The target is a bacterial oxidoreductase.

Target sequence: MRKNIPEPMSPNPFCIQRVQKETHDTFTIDLKPVNGTGDVSFAAGQLNMLYVFGVGEAPISLSGDPINPHLYKHTVREVGIVTKAMRKLKQGEVLGVRGPFGSHWPVERRQ

Starting antibody Fv, numbered sequentially along each chain: VH: EVQLQQSGAELVKPGASVKLSCTASGFSITEHAMHWVKQRPEKGLEWIGRILPLFGSIKYDPKFQDKATITADTSSNTAYLQLSSLTSEDTAVYYCAGGQLNNFKYWGQGTTLTVSS VL: DIQMTQSPASLSASVGETVTITCRASGNLEGFVAWYQQKQGKSPQLLVYNANNLGDGVPSRFSGSGSGTQYSLKINSLQPEDFGSYYCQHLDPFLLTFGGGTKLEIK

Here is the predicted structure of the unmutated complex.
């Protein structure tokens, strides 16, 4: 009997809690996990790979205070196709997340 | 032309199992959440659960966790709802819906399930 | 586990009137509220998502509002095609709940 355990390398689904415009080309997105206990953790200087359905993924630095164990916060500059598509996402939509990782993570991928 | 086409009406005996299907056209189910909703006669809507096919992530309302099994087959663009140990309380129309976690943009036509001795 | 109370359970109104349907919750919904219309014998249709965003093709006489624990759907200038049942829906990333429904009858 095969267990339905996610692969360790699989992206995890996160629900967008909020999208906040910061400047004309910069926004902040708040993410909570859909799987598991709902807790997240990260250290200052880390990043996540954020995957936008049907578009691709991009490495985005984590922002905000690491003492909030329920939420990833990412402040994103709209510089390419993936981040521009990410800007159009709304509360309740889903991203894929892999991470967190250090600052030398791979460059942006596209689908 | 987006469509969710559900399988036909079912008449089954108590204690049996049934597997309902919902096939999408005009979009890939890997780009959406696929939800199942129960509506008994003259009753409101009850959410059963959903699958995120791209991630293999499944969530059930606790009331249905021991009743329902949701699966998907991305190669046929089809979501499934299996209901086990059927009783008269399972007699209802069952809808599939596609969309995001918080808004069901696309709805199937519904499948009527009748559980009768 | 958030409880949802939708009111009124039924409502009778004339064409041209404005009506409001309310959904109250036992906890903060943070704007994760949608509204659906279901006409007799048909599948539900999305009207409003995220509390105040109209779905595609939804007439502007429909509007959603609210925050915290209370949310409302307003229908301005009722039309004959607006009768049917209305449901609010809340999403918690772990659990989704529909309100009990409101049957809107046109006088």
């Amino acid at each position: 009997m095969r267990k339905n355990i996610p692969e360790p390398m699989s992206p995890n689904p996160f629900c967008i809690q909020r999208v906040q415009k910061e400047t004309h080309d910069t926004f902040t997105i708040d993410l909570k996990p859909v799987n598991g206990t709902g807790d997240v953790s990260f250290a200052a200087g880390q990043l996540n790979m954020l995957y936008v359905f049907g578009v691709g993924e991009a490495p985005i630095s984590l922002s905000g205070d690491p003492i909030n164990p329920h939420l990833y916060k990412h402040t994103v500059r709209e510089v390419g196709i993936v981040t521009k598509a990410m800007r159009k996402l709304k509360q309740g939509e889903v991203l894929g997340v892999r991470g967190p990782f250090g600052s030398h993570w791979p460059v942006e991928r596209r689908q | 032309e987006v469509q969710l086409q559900q399988s036909g009406a079912e008449l089954v005996k108590p204690g049996a199992s049934v597997k309902l299907s919902c096939t999408a056209s005009g979009f890939s189910i890997t780009e959406h959440a696929m939800h199942w909703v129960k509506q008994r006669p003259e009753k409101g809507l009850e959410w059963i659960g959903r699958i995120l096919p791209l991630f293999g992530s499944i969530k059930y309302d606790p009331k249905f966790q021991d009743k329902a099994t949701i699966t998907a087959d991305t190669s046929s663009n089809t979501a499934y709802l299996q209901l086990s140990s059927l009783t008269s309380e399972d007699t209802a129309v069952y809808y599939c819906a596609g969309g995001q976690l918080n808004n069901f943009k696309y709805w199937g036509q519904g499948t009527t399930l009748t559980v009768s001795s | 586990d958030i409880q949802m109370t939708q009111s009124p359970a039924s409502l009778s109104a004339s064409v041209g009137e404005t009506v409001t349907i309310t959904c109250r919750a036992s906890g903060n919904l943070e704007g994760f509220v949608a509204w659906y219309q279901q006409k007799q014998g048909k599948s539900p249709q999305l009207l409003v998502y995220n509390a105040n965003n109209l779905g595609d093709g939804v007439p502007s006489r429909f509007s959603g509002s609210g925050s915290g624990t209370q949310y409302s759907l307003k229908i301005n200038s009722l039309q004959p095609e607006d009768f049917g049942s209305y449901y609010c829906q809340h999403l918690d990333p772990f659990l989704l709940t529909f309100g009990g429904g409101t049957k809107l009858e046109i006088k």

All structures and outcomes here are computed, with a predicted interface score standing in for experiment.

What does arginine in place of heavy Ser57 do? This CDR-H2 serine hydrogen-bonds to target Asn35.

Result: The variant is far inferior by the score to the starting design, which remains the incumbent. Arginine cannot be placed reliably, and may be too long for a site suited to a short polar group.

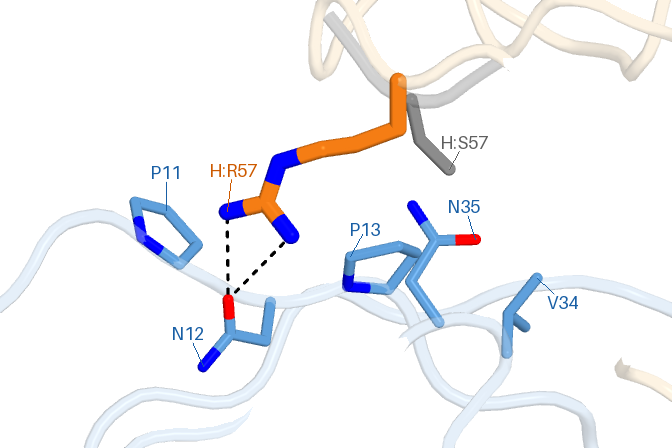
Arginine in place of heavy Ser57 near target Val34 and Asn35, with the old side chain gray, the new orange and target residues blue. Here and below, any dashes link polar atoms that lie close in one sampled model; a bond that most other predictions lack is treated as absent in the text.

What about glutamate in place of heavy Phe55, with phenylalanine in place of heavy Leu101? Phe55, in CDR-H2, lies against target Pro11, Asn12, Pro13, Val94 and Gly96. Leu101, in CDR-H3, meets target Cys15 and Val94.

Result: By the score, the pair is far inferior, and its binding geometry is uncertain. A charge on this largely nonpolar patch is probably costly, though either substitution could be responsible.

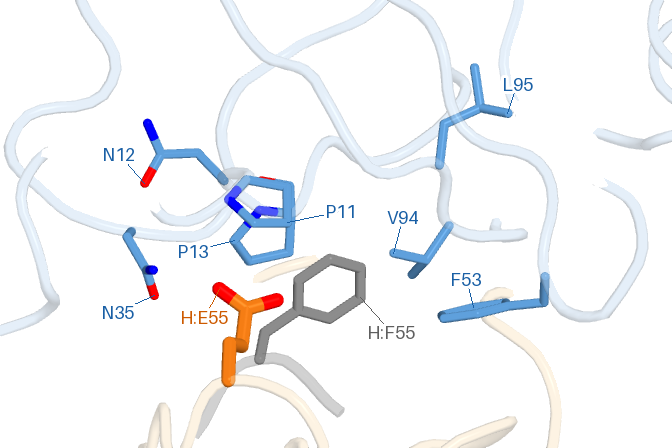
Glutamate in place of heavy Phe55, overlaid on the earlier pose near target Pro11, Pro13 and Val94.

How does isoleucine in place of heavy Leu101 fare against target Cys15 and Val94?

Result: It is inferior by the score, with no dependable placement. Size and hydrophobicity hardly change, so branching closer to the backbone probably spoils the fit.

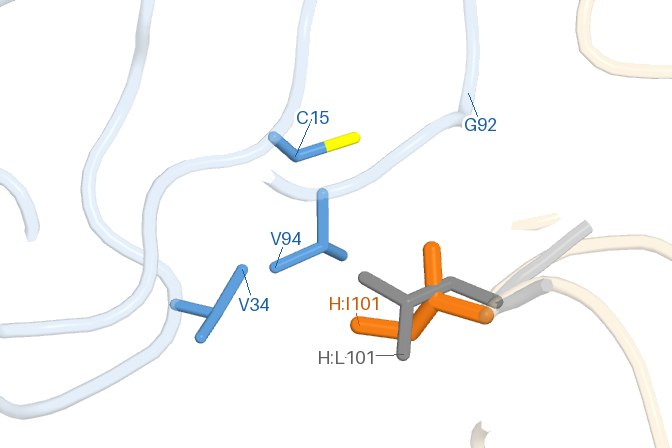
Isoleucine in place of heavy Leu101, near target Cys15 and Val94.

What follows from proline in place of heavy Arg50, with phenylalanine in place of light Tyr49? Arg50, in CDR-H2, grazes target Val34, while the framework tyrosine hydrogen-bonds to target Lys90.

Result: The score rates this variant far inferior, and its contacts are unresolved. Phenylalanine lacks the bonding hydroxyl and proline may distort the backbone, so both are suspects.

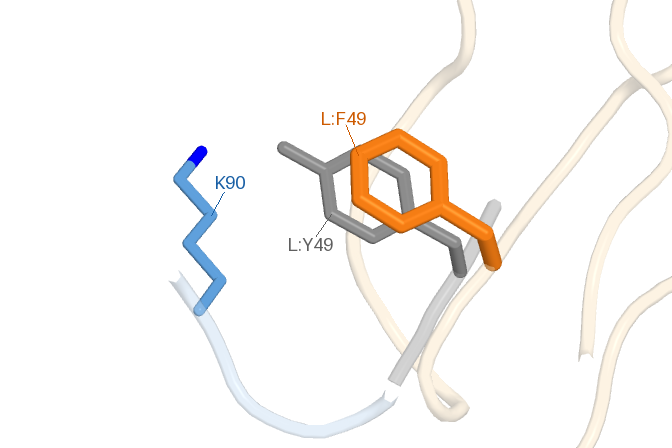
Phenylalanine in place of light Tyr49, beside target Lys90.

Suppose glycine in place of heavy Phe55 accompanies phenylalanine in place of heavy Leu101. What happens where both original residues meet target Val94?

Result: The combination is far inferior by the score and yields no trustworthy pose. Glycine presumably leaves the nonpolar patch uncovered, while the new ring may crowd target Cys15.

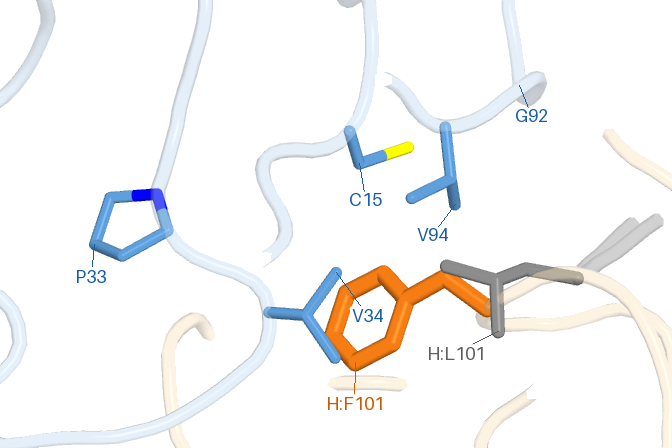
Phenylalanine in place of heavy Leu101, near target Cys15, Val34 and Val94.

What is the effect of leucine in place of heavy Arg50, which only brushes target Val34?

Result: The variant is level by the score, and the incumbent stays. Leucine makes no lasting contact, while heavy Lys59 gains a hydrogen bond to the backbone of target Val34. Arginine seems dispensable, so the earlier loss more likely came from proline itself or the tyrosine substitution.

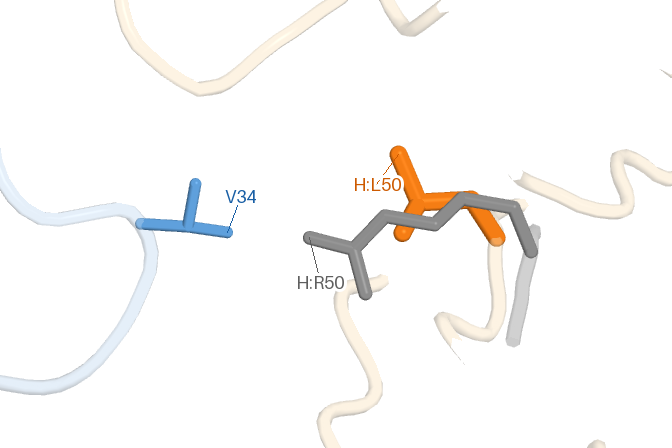
Leucine in place of heavy Arg50, near target Val34.

How does lysine in place of light Asn50 compare? This CDR-L2 asparagine rests against target Gln91 and hydrogen-bonds to its backbone.

Result: Lysine is far inferior by the score, and its position is uncertain. It probably cannot reproduce the short amide's bond, and may be repelled by target Lys90.

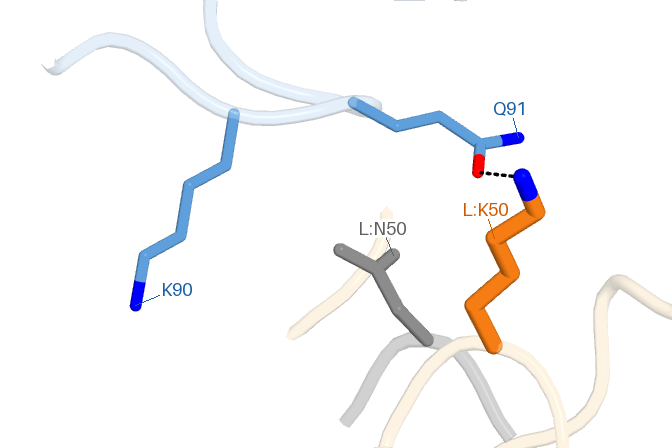
Lysine in place of light Asn50, near target Lys90 and Gln91.

What happens with leucine in place of both heavy Phe55 and light Phe32? The first covers the patch around target Pro13; the second, in CDR-L1, contacts target Cys15, Gln17, Gln91 and Gly92.

Result: A far inferior variant emerges by the score, without a reliable pose. Broad, flat rings may matter beyond hydrophobicity alone, although neither position is isolated.

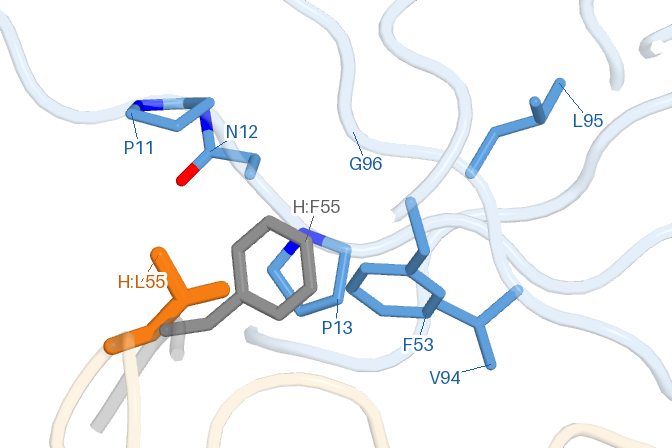
Leucine in place of heavy Phe55, overlaid on the earlier pose near target Pro11, Pro13 and Val94.

And asparagine in place of heavy Ser57, with valine in place of light Phe32? The serine bonds to target Asn35, and the ring spans target Cys15 to Gly92 across the strands.

Result: This pair is far inferior by the score and cannot be positioned with confidence. Asparagine, like arginine, may be too large, or valine may cover too little surface.

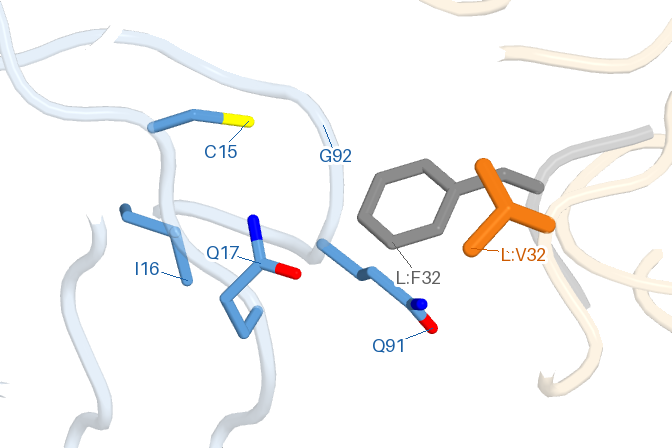
Valine in place of light Phe32, near target Cys15, Gln17 and Gln91.

What comes of asparagine in place of light Gly31, with glutamate in place of light Phe94? Gly31, in CDR-L1, skims target Gln91, and Phe94, in CDR-L3, leans on target Val34.

Result: Superior by the score, the variant becomes the incumbent. Light Asn31 still only skims target Gln91, and light Glu94 lightly touches target Val34 and Gly36. A polar group may suit this loop, but such faint contacts do not explain the gain or show which substitution supplies it.

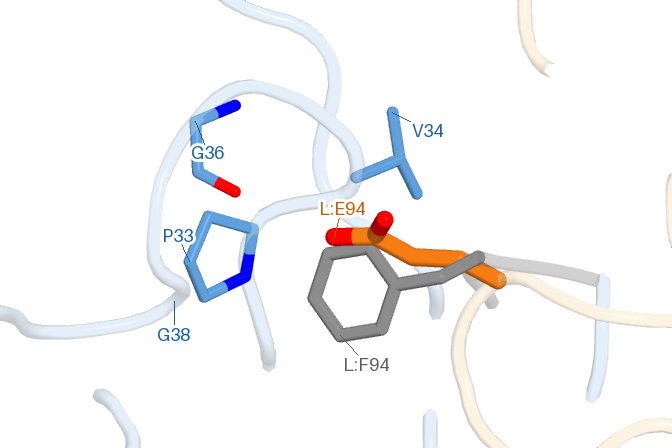
Glutamate in place of light Phe94, near target Val34 and Gly36.

How does the incumbent respond to arginine in place of heavy Asn103, with aspartate in place of light Glu30? Asn103, in CDR-H3, has no persistent target contact. Glu30, in CDR-L1, hydrogen-bonds through its backbone to target Gln91.

Result: The score ranks the pair superior, and both substitutions are kept. Heavy Arg103 also lacks a stable contact, and light Asp30 retains the backbone bond, which needs no particular side chain. The contacts leave the improvement unexplained.

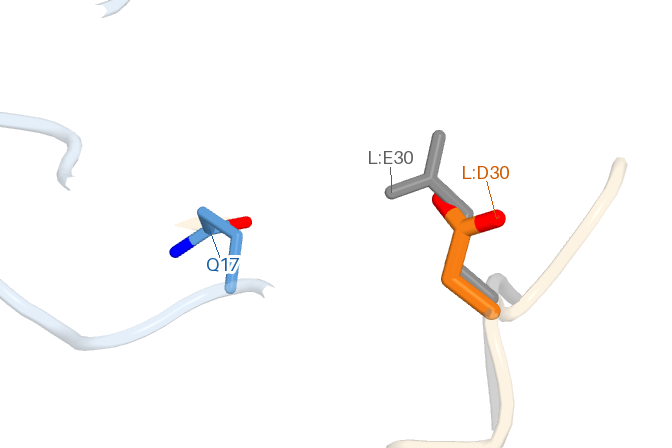
Aspartate in place of light Glu30, near target Gln17.

What about tyrosine in place of heavy Leu52, with lysine in place of light Asn53? Leu52, in CDR-H2, sits against target Pro13, and Asn53, in CDR-L2, grazes target Lys90.

Result: Against the incumbent, this is far inferior by the score. The tyrosine meets target Phe53 and Val94 instead, and the lysine holds no contact. Heavy Gln100 and Asn102 gain hydrogen bonds to the backbones of target Val94 and Gln91, respectively, and heavy Leu101 reaches target Val34. However, heavy Leu101 and light Phe32 both lose target Cys15. The bulkier ring may displace the central packing, though the lysine could contribute.

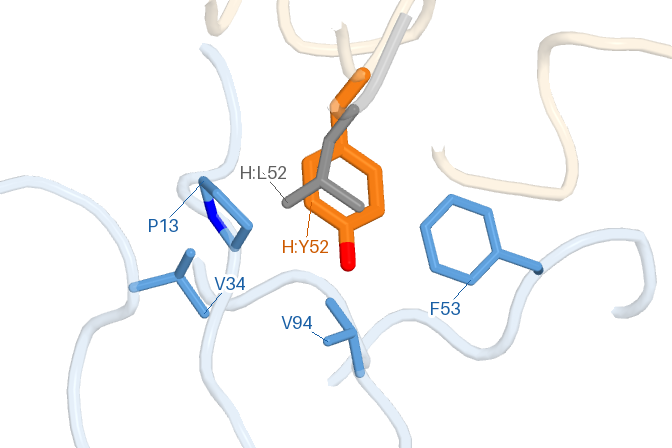
Tyrosine in place of heavy Leu52, near target Pro13, Phe53 and Val94.

What does phenylalanine in place of heavy Leu54 do? This CDR-H2 leucine contacts target Phe53.

Result: Phenylalanine proves superior by the score and joins the incumbent. It keeps target Phe53 and adds target Tyr51, suggesting that a wider ring can engage both aromatic neighbours.

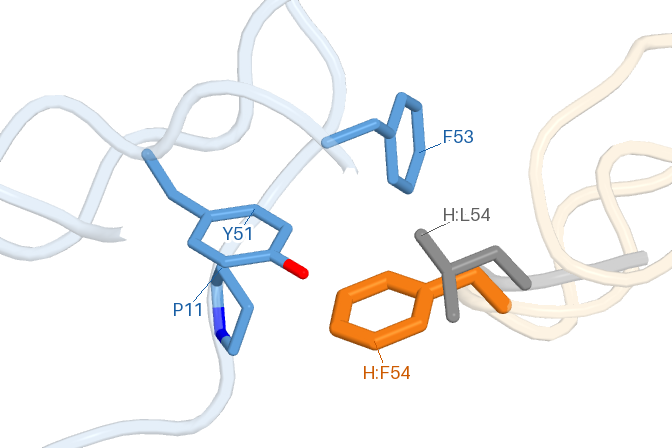
Phenylalanine in place of heavy Leu54, near target Tyr51 and Phe53.

How does valine in place of heavy Thr30 fare, at a CDR-H1 position with only marginal contact to target Phe53?

Result: The score is essentially unchanged, so threonine stays. Valine has a similar shape and equally marginal contact, suggesting that the hydroxyl contributes little.

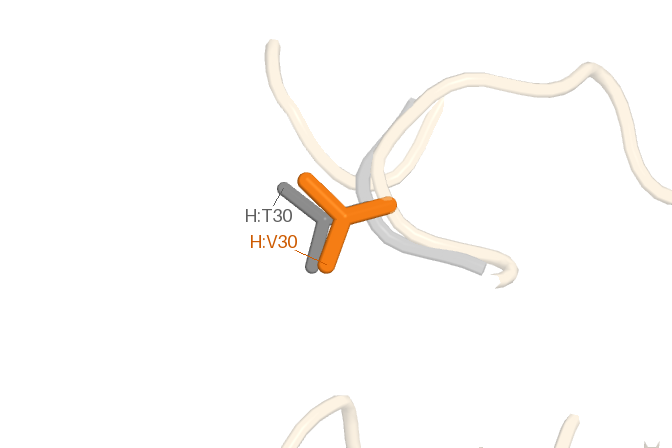
Valine in place of heavy Thr30, with no target residue close enough to draw.

What follows from isoleucine in place of heavy Phe54, which contacts target Tyr51 and Phe53?

Result: Isoleucine is inferior by the score and is not kept. It touches target Phe53 but misses Tyr51. Heavy Phe55 also loses target Phe53, while light Phe32 gains target Gly92. Like leucine, isoleucine appears too small to span the aromatic pair.

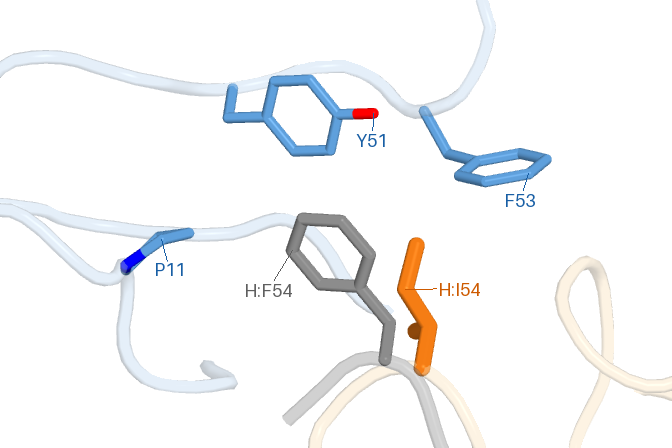
Isoleucine in place of heavy Phe54, near target Tyr51 and Phe53.

The best design carries heavy Phe54 and Arg103 with light Asp30, Asn31 and Glu94. It is far superior to the start by the score, and its predicted interface is confident.

Final sequence: VH: EVQLQQSGAELVKPGASVKLSCTASGFSITEHAMHWVKQRPEKGLEWIGRILPFFGSIKYDPKFQDKATITADTSSNTAYLQLSSLTSEDTAVYYCAGGQLNRFKYWGQGTTLTVSS VL: DIQMTQSPASLSASVGETVTITCRASGNLDNFVAWYQQKQGKSPQLLVYNANNLGDGVPSRFSGSGSGTQYSLKINSLQPEDFGSYYCQHLDPELLTFGGGTKLEIK

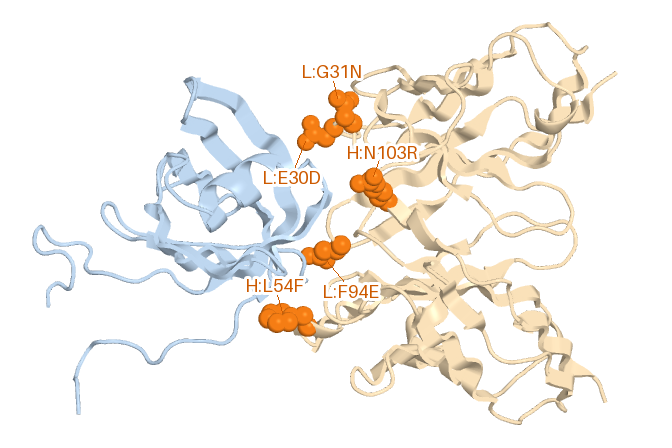
The final complex, with the target pale blue, the binder pale orange and side chains that differ from the start as orange spheres.

The predictions favor an aromatic ring at heavy 54 against target Tyr51 and Phe53, and leucine at heavy 101 against target Cys15 and Val94. They also favor keeping heavy Leu52 and Phe55 around target Pro13, and light Phe32 over target Cys15, Gln17 and Gln91, although those three were changed only in pairs.

The favored polar contacts are heavy Ser57 to target Asn35, and light Asn50 and the backbone of light Asp30 to target Gln91. With less direct support, they include light Tyr49 to target Lys90 and light Glu94, which in the final model hydrogen-bonds to the backbone of target Gly36. Heavy 30 and 50 each tolerate an aliphatic replacement. The predictions argue against long, positively charged side chains at heavy 57 or light 50, isoleucine at heavy 54 or 101, and changes that give up the packing on target Cys15.